# Design review of a minibinder against MESH1

The target was guanosine-3',5'-bis(diphosphate) 3'-pyrophosphohydrolase MESH1.

Target sequence: APPPGEQPQRRLGGGDRDGNAEGLHLIEHLLCTRLCARHLSCLSLTTTRGGVARILTHEAGVTDIVVLQAALLHDTVEDTDTTLDEVELHFGAQVRRLVEEVTDDKTLPQLERKRLQVEQAPHSSPGAKLVKLADKLYNLRDLSRCTPEGWSEHRVQEYFEWAAQVVKGLQGTNRQLEEALKQLFKERGLTL

Starting binder sequence: MTQEEKTDKAIDELAEVKKELKAKMAAGGGEAGLTQEDKDRRHSALSEIAEAIDELIADLLNQ

The two are predicted to dock like this:
Amino acid sequence: APPPGEQPQRRLGGGDRDGNAEGLHLIEHLLCTRLCARHLSCLSLTTTRGGVARILTHEAGVTDIVVLQAALLHDTVEDTDTTLDEVELHFGAQVRRLVEEVTDDKTLPQLERKRLQVEQAPHSSPGAKLVKLADKLYNLRDLSRCTPEGWSEHRVQEYFEWAAQVVKGLQGTNRQLEEALKQLFKERGLTL
Amino acid sequence: MTQEEKTDKAIDELAEVKKELKAKMAAGGGEAGLTQEDKDRRHSALSEIAEAIDELIADLLNQ
């Protein structure tokens, strides 16, 4: 079974090798900076929301504003007291619907939430599949760069295994994202 | 539409989303029943989104 539905937090997406001075700017929900570069001046660090949207535009060629808004908002209902009704009020029904598709039901145990992601993946709308692919790509790259504090290599491998099951249900959506994910999985001995 | 034209359109649309976000932040509506901590968390999330939009636009312009 996959590990609890932790996302590797934070992220941060910042895979800076060199070039940047030390430093990491944290937005509140990214307080787990241990997953990212340790340098504050790496604040070119993309937040999780920005990182997913950037993957969609730069790697997947996505320009659909409804999809991009959903990617930017995708953790907001989970991370704050914002409701789906508020998302609809401010951003419209299409955006609300996509955000709903990519938001876990927090009333469920973490293991059940992860199981549902696998089950629901093939039934997601095309826009939700794009956001889910980009989200997995962002998180797996972040996890590859920086093991979260307290995670064993076994737990990292289990996360990759679970993510591969989710991505199997999302195939047929975007070649560029799927190829990038396949390379990450191949590095861990996984095949879609 | 060419990919360049789609990108230009996306830039314009992102700028409009940011403008709407900023207007909603300034208005402060819809906060009945929220603690100050909840309001601060919302404000921080909206600010992060606005910054992410700026970064995305900058990156698209630099392609």

Every structure and binding outcome described here was predicted by computation, and none was measured.

## 1. L60T

Against the target, the L60T variant was predicted to perform worse than the starting design, which remained the current lead. L60, late in the binder's second helix, had only grazed target T57, yet with threonine the binder could not be placed reliably. So light a contact did not explain the loss, although threonine's lower helix propensity may have contributed.

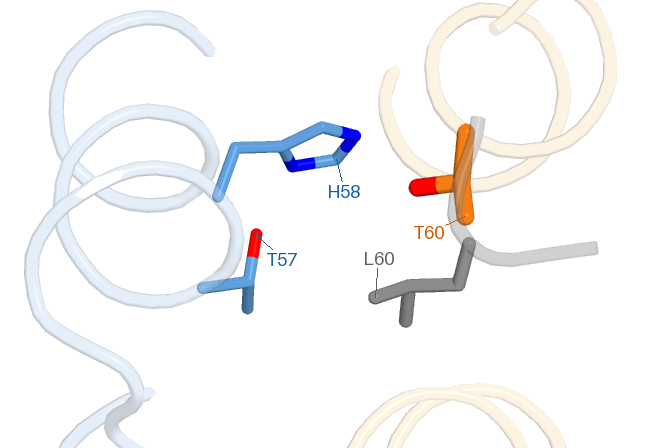
L60T near target T57 and H58, with the old side chain in gray, the new one in orange and target residues in blue. Throughout, dashed lines are the polar contacts of just the one model drawn; only those that persist from model to model count as bonds in the text.

## 2. E48K

The likely effect of E48K was that binding got neither stronger nor weaker, and the edit was not kept. In the second helix, E48 had rested against target T47 and formed a salt bridge with target R49, whereas lysine simply lay against R49. The binder shifted, gaining contacts with target H90 and L73 while losing others, including the bridge from its R42 to target D81. These changes may have offset one another.

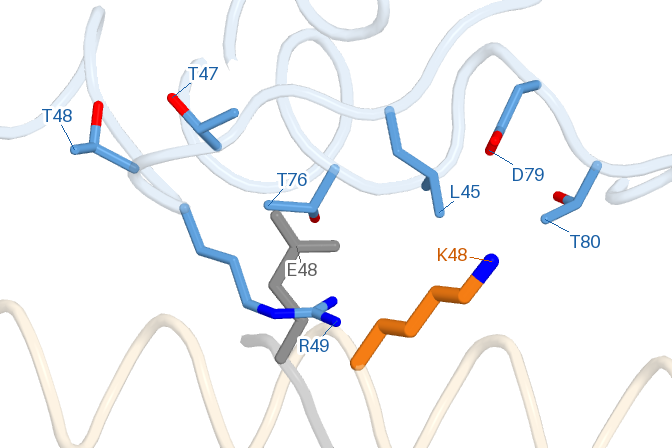
E48K among target L45, T47, T48, R49, T76, D79 and T80.

## 3. D59N

In this binder, D59N reduced predicted binding, so aspartate stayed. D59, near the end of the second helix, had leaned on target R54 and formed a salt bridge with it. With asparagine, no dependable binding arrangement emerged. Because the two side chains are similar in size and shape, the negative charge was probably what mattered.

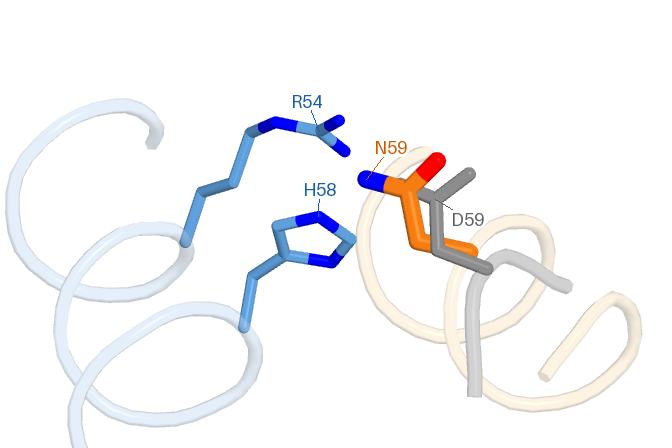
D59N beside target R54 and H58.

## 4. E48V

The E48V variant was predicted to perform better against the target and became the current lead. Valine gave up the salt bridge to target R49 and only brushed that residue and target T46. The binder shifted: its K24 gained hydrogen bonds to the backbone of target L89 and H90, and its R42 met H90 while losing bridges to target D81 and E86. Since glutamate and lysine had fared alike, a compact, uncharged side chain may have let the binder settle more favorably.

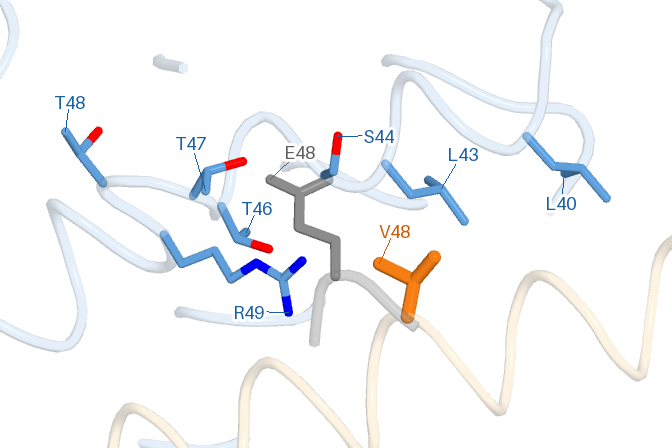
E48V with nearby target residues, including T46, T47 and R49.

## 5. I49L

The expected effect of I49L was weaker binding, and the current lead kept isoleucine. From the second helix, I49 had nestled against the hydrophobic target residues L73 and F91. Leucine retained both and also reached target L72, so the contacts alone did not account for the decline. The different branching of the two isomers may have affected the fit.

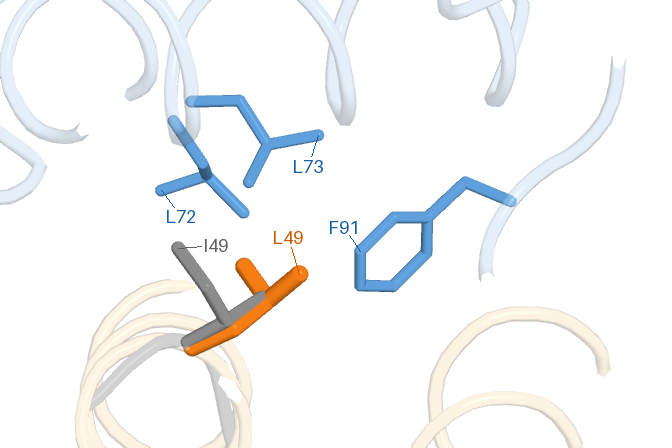
I49L near target L72, L73 and F91, with the old binder laid onto the new pose.

## 6. A45K

A45K boosted the binder's predicted binding and joined E48V in the current lead. The alanine, in the second helix, had scarcely reached target T82. Lysine extended to target D81 and E86 and formed salt bridges with both, although binder K24 lost its hydrogen bond to the backbone of target H90. A long, positively charged side chain plausibly suited this acidic patch.

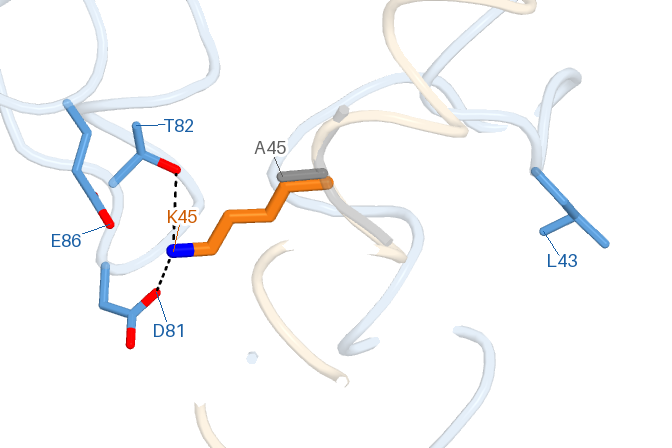
A45K with target L43, D81, T82 and E86.

## 7. L46M

Against the target, the L46M variant was computed to perform far better than the current lead, and the edit was carried forward with E48V and A45K. Leucine at this second-helix position had touched target H90, while methionine contacted both H90 and F91. Binder L21 also gained contact with target H90, and binder R42 regained its salt bridge to target E86. The flexible, unbranched methionine may have fitted the aromatic rings more closely and helped its neighbors engage.

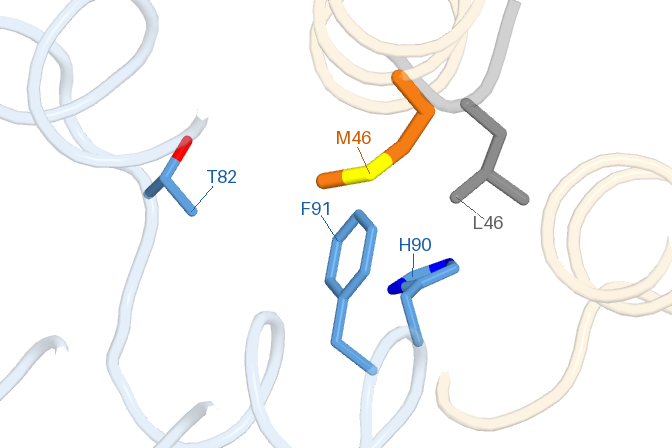
L46M beside target T82, H90 and F91.

## 8. M46F

The likely effect of M46F was that binding got weaker, so methionine stayed. Phenylalanine kept the contact with target H90 but lost F91, and binder R42 came away from target E86 and H90. Like leucine before it, the rigid ring did not engage both aromatic residues, which suggested that the position needed a particular shape as well as hydrophobicity.

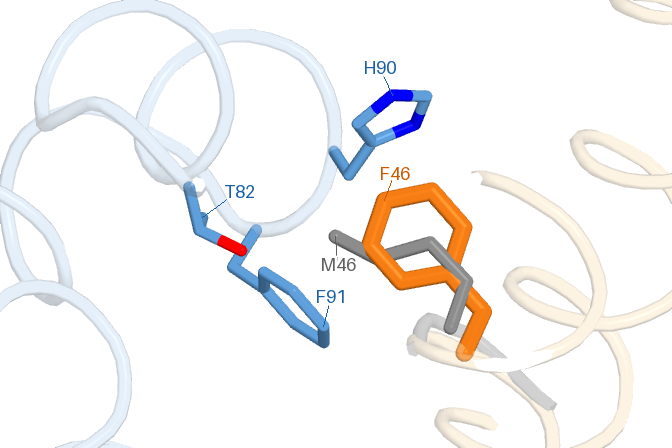
M46F beside target T82, H90 and F91.

## 9. A10H

In this binder, A10H sharply reduced predicted binding and was dropped. A10, in the first helix, had sat against T63 in a target loop. With histidine, the complex could not be modelled with confidence. The likeliest reading was that the helix approached the loop closely enough to admit a methyl group but not an imidazole ring.

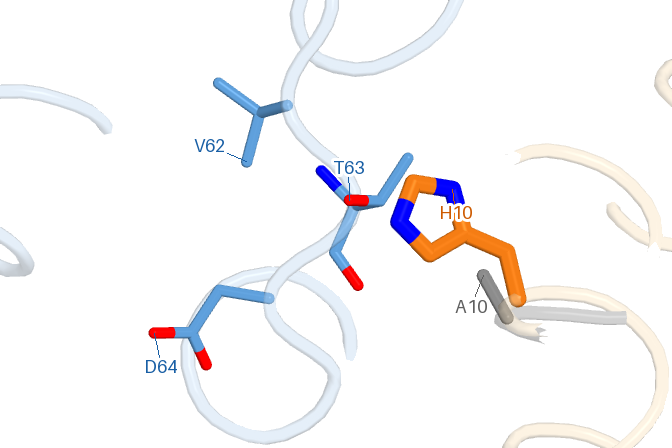
A10H near target V62, T63 and D64, with the variant laid onto the earlier design's pose.

## 10. A52E

The A52E variant was predicted to perform worse than the current lead and was set aside. A52, in the second helix, had lain against target R49. Glutamate formed a salt bridge with that arginine and a hydrogen bond to target T47, but binder V48 lost its contact with R49, and binder E51 and E55 lost their bridges to it. The added acid seemed to compete for a partner that was already well occupied.

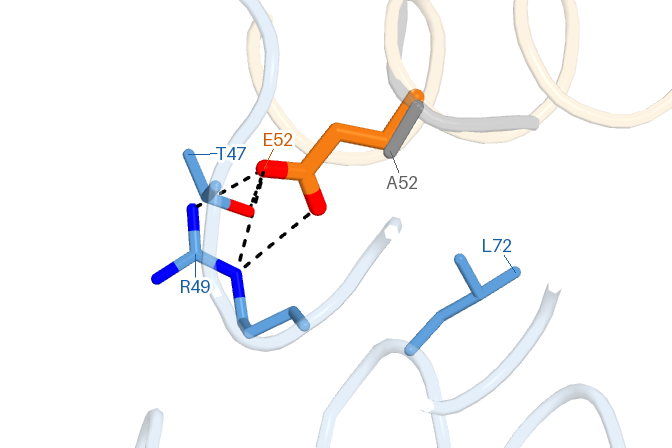
A52E with target T47, R49 and L72.

## 11. K45L

The expected effect of K45L was much weaker binding, and lysine was retained. In the current lead, K45 contacted target T80, formed a salt bridge with D81 and hydrogen-bonded to T82. Leucine instead met target T76 and F91, while binder L21 and K24 lost contact with target H90 and binder R41 moved its bridge from target D81 to E86. Either the missing polar contacts or the rearrangement around the hydrophobic side chain could have been responsible.

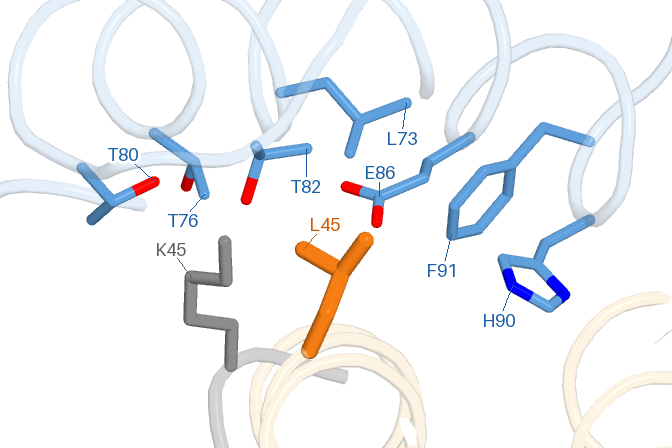
K45L among target L73, T76, T80, T82, E86, H90 and F91.

## 12. K6M

K6M reduced this binder's modelled binding and was not adopted. Lysine and methionine both rested against target T63 from the first helix, and the contact that disappeared lay elsewhere, between binder V48 and target R49. The local contacts therefore offered no clear explanation.

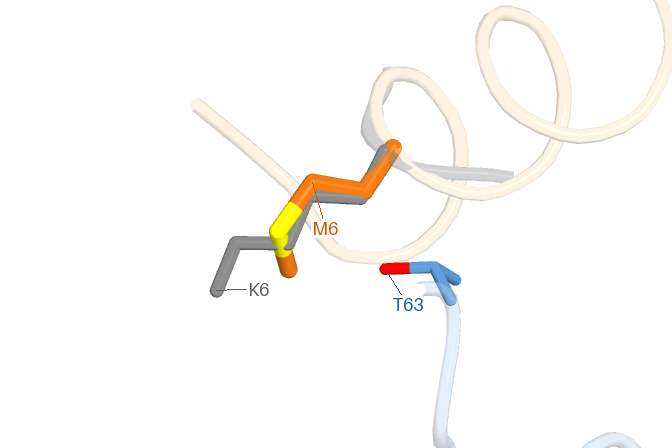
K6M next to target T63.

## 13. I49L

Against the target, the I49L variant, now made with A45K and L46M present, was predicted to perform far worse than the current lead. Isoleucine had contacted target L73, V77 and F91, and leucine lost V77. Binder L21 also separated from target H90 and F91, and binder R42 lost its packing against target E86. Isoleucine stayed, and its advantage in both backgrounds suggested that its beta-branched shape suited this hydrophobic surface.

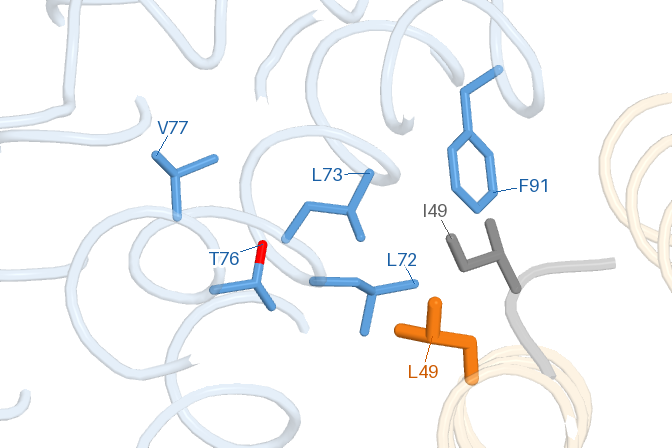
I49L among target L72, L73, T76, V77 and F91.

## 14. L21Q

The likely effect of L21Q was that binding got weaker, leaving the current lead unchanged. From the first helix, L21 had lain against target H90 and F91. Glutamine made no lasting contact with the target, and the binder adopted a different pose. A polar amide was probably a poor substitute for leucine against these rings.

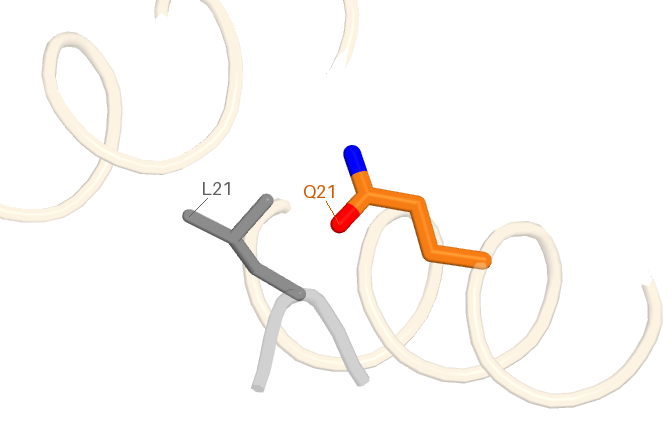
L21Q with the old binder laid onto the new pose and no target residue close enough to be drawn.

## 15. E55K

In this binder, E55K did not appreciably alter predicted binding and was not carried forward. E55, in the second helix, had formed a salt bridge with target R49, whereas lysine found no consistent partner. Binder V48, E51 and A52 also lost their contacts with that arginine, while binder I49 gained one. The bridges to target R49 thus appeared to contribute little overall, as is common for ion pairs at a protein surface.

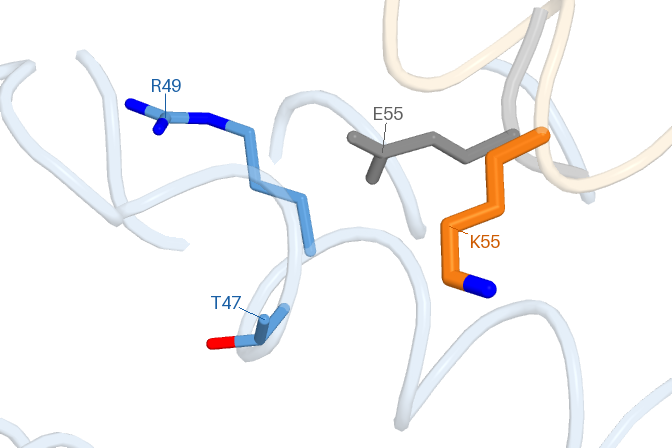
E55K near target T47 and R49.

## 16. K45A

The K45A variant was predicted to perform on par with the current lead, which kept its lysine. Restoring alanine removed the contacts with target T80 and D81 and left only a glancing touch on T82. This was notable because lysine had improved on alanine before L46M, and the methionine may since have made its contribution dispensable. It also suggested that K45L had suffered more from introducing leucine than from removing lysine.

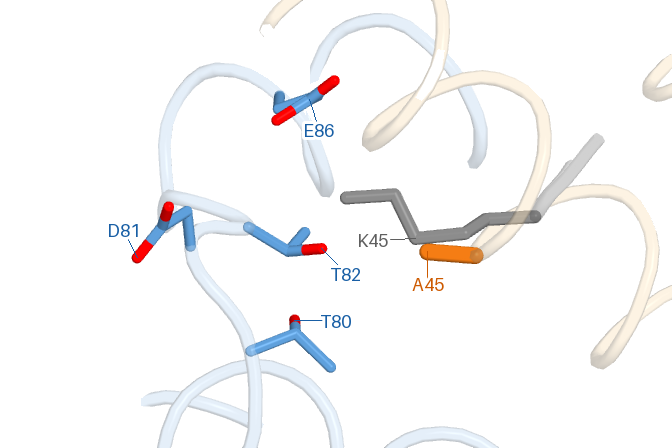
K45A with target T80, D81, T82 and E86.

## 17. M46E

The expected effect of M46E was that binding got much weaker, so methionine was kept. Glutamate hydrogen-bonded to target H90 but lost methionine's packing against H90 and F91, and binder R42 no longer lay against target E86 and H90. One hydrogen bond probably could not repay the cost of placing a carboxylate beside a hydrophobic surface and near an acidic patch.

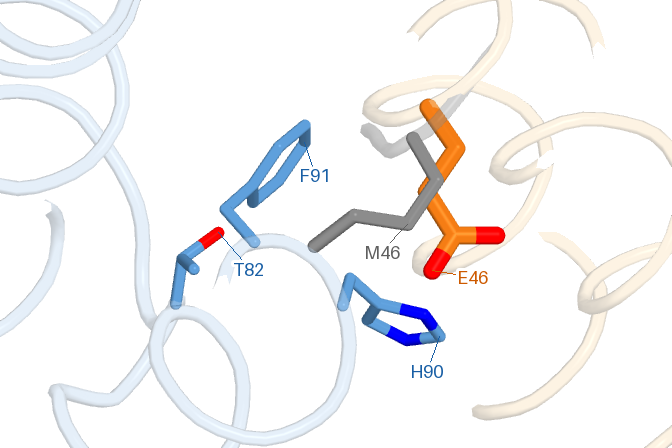
M46E beside target T82, H90 and F91.

## The final design and what the target wants

The best design overall was the variant from trial 7, which carried E48V, A45K and L46M. It was predicted to bind far better than the starting design, and its interface was modelled with confidence.

Final binder sequence: MTQEEKTDKAIDELAEVKKELKAKMAAGGGEAGLTQEDKDRRHSKMSVIAEAIDELIADLLNQ

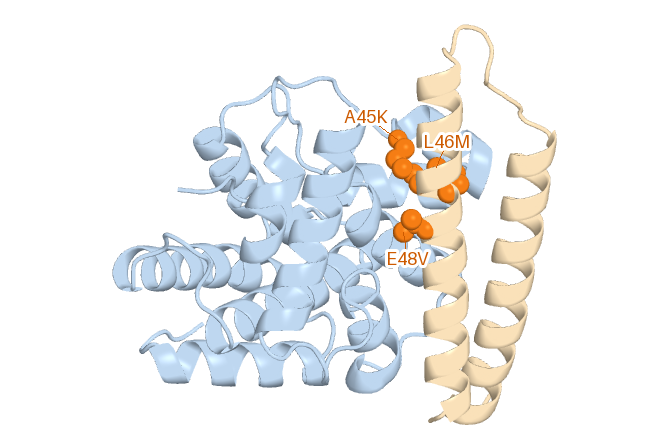
The whole final complex, with the target in pale blue, the binder in pale orange and the side chains that differ from the start as orange spheres.

Above all, the predictions favored well-shaped hydrophobic side chains against target L73, V77, H90 and F91. On the binder, that meant methionine at 46 over leucine, phenylalanine or glutamate, isoleucine at 49 over leucine, and leucine at 21 over glutamine. They also favored a small residue at binder position 10 against target T63 and a negative charge at 59 facing target R54. Binder K6 and L60 fared better than their replacements, for less evident reasons.

Other charge pairs appeared less important. Near target R49, the predictions preferred valine at binder position 48 to either charged residue tried, and tolerated charge reversal at 55. Facing target D81, binder position 45 accepted lysine or alanine once M46 was present. The edits most clearly disfavored were histidine at 10, leucine at 45 or 49, and glutamate at 46, while another acid at 52 was also predicted to hurt despite making a salt bridge of its own.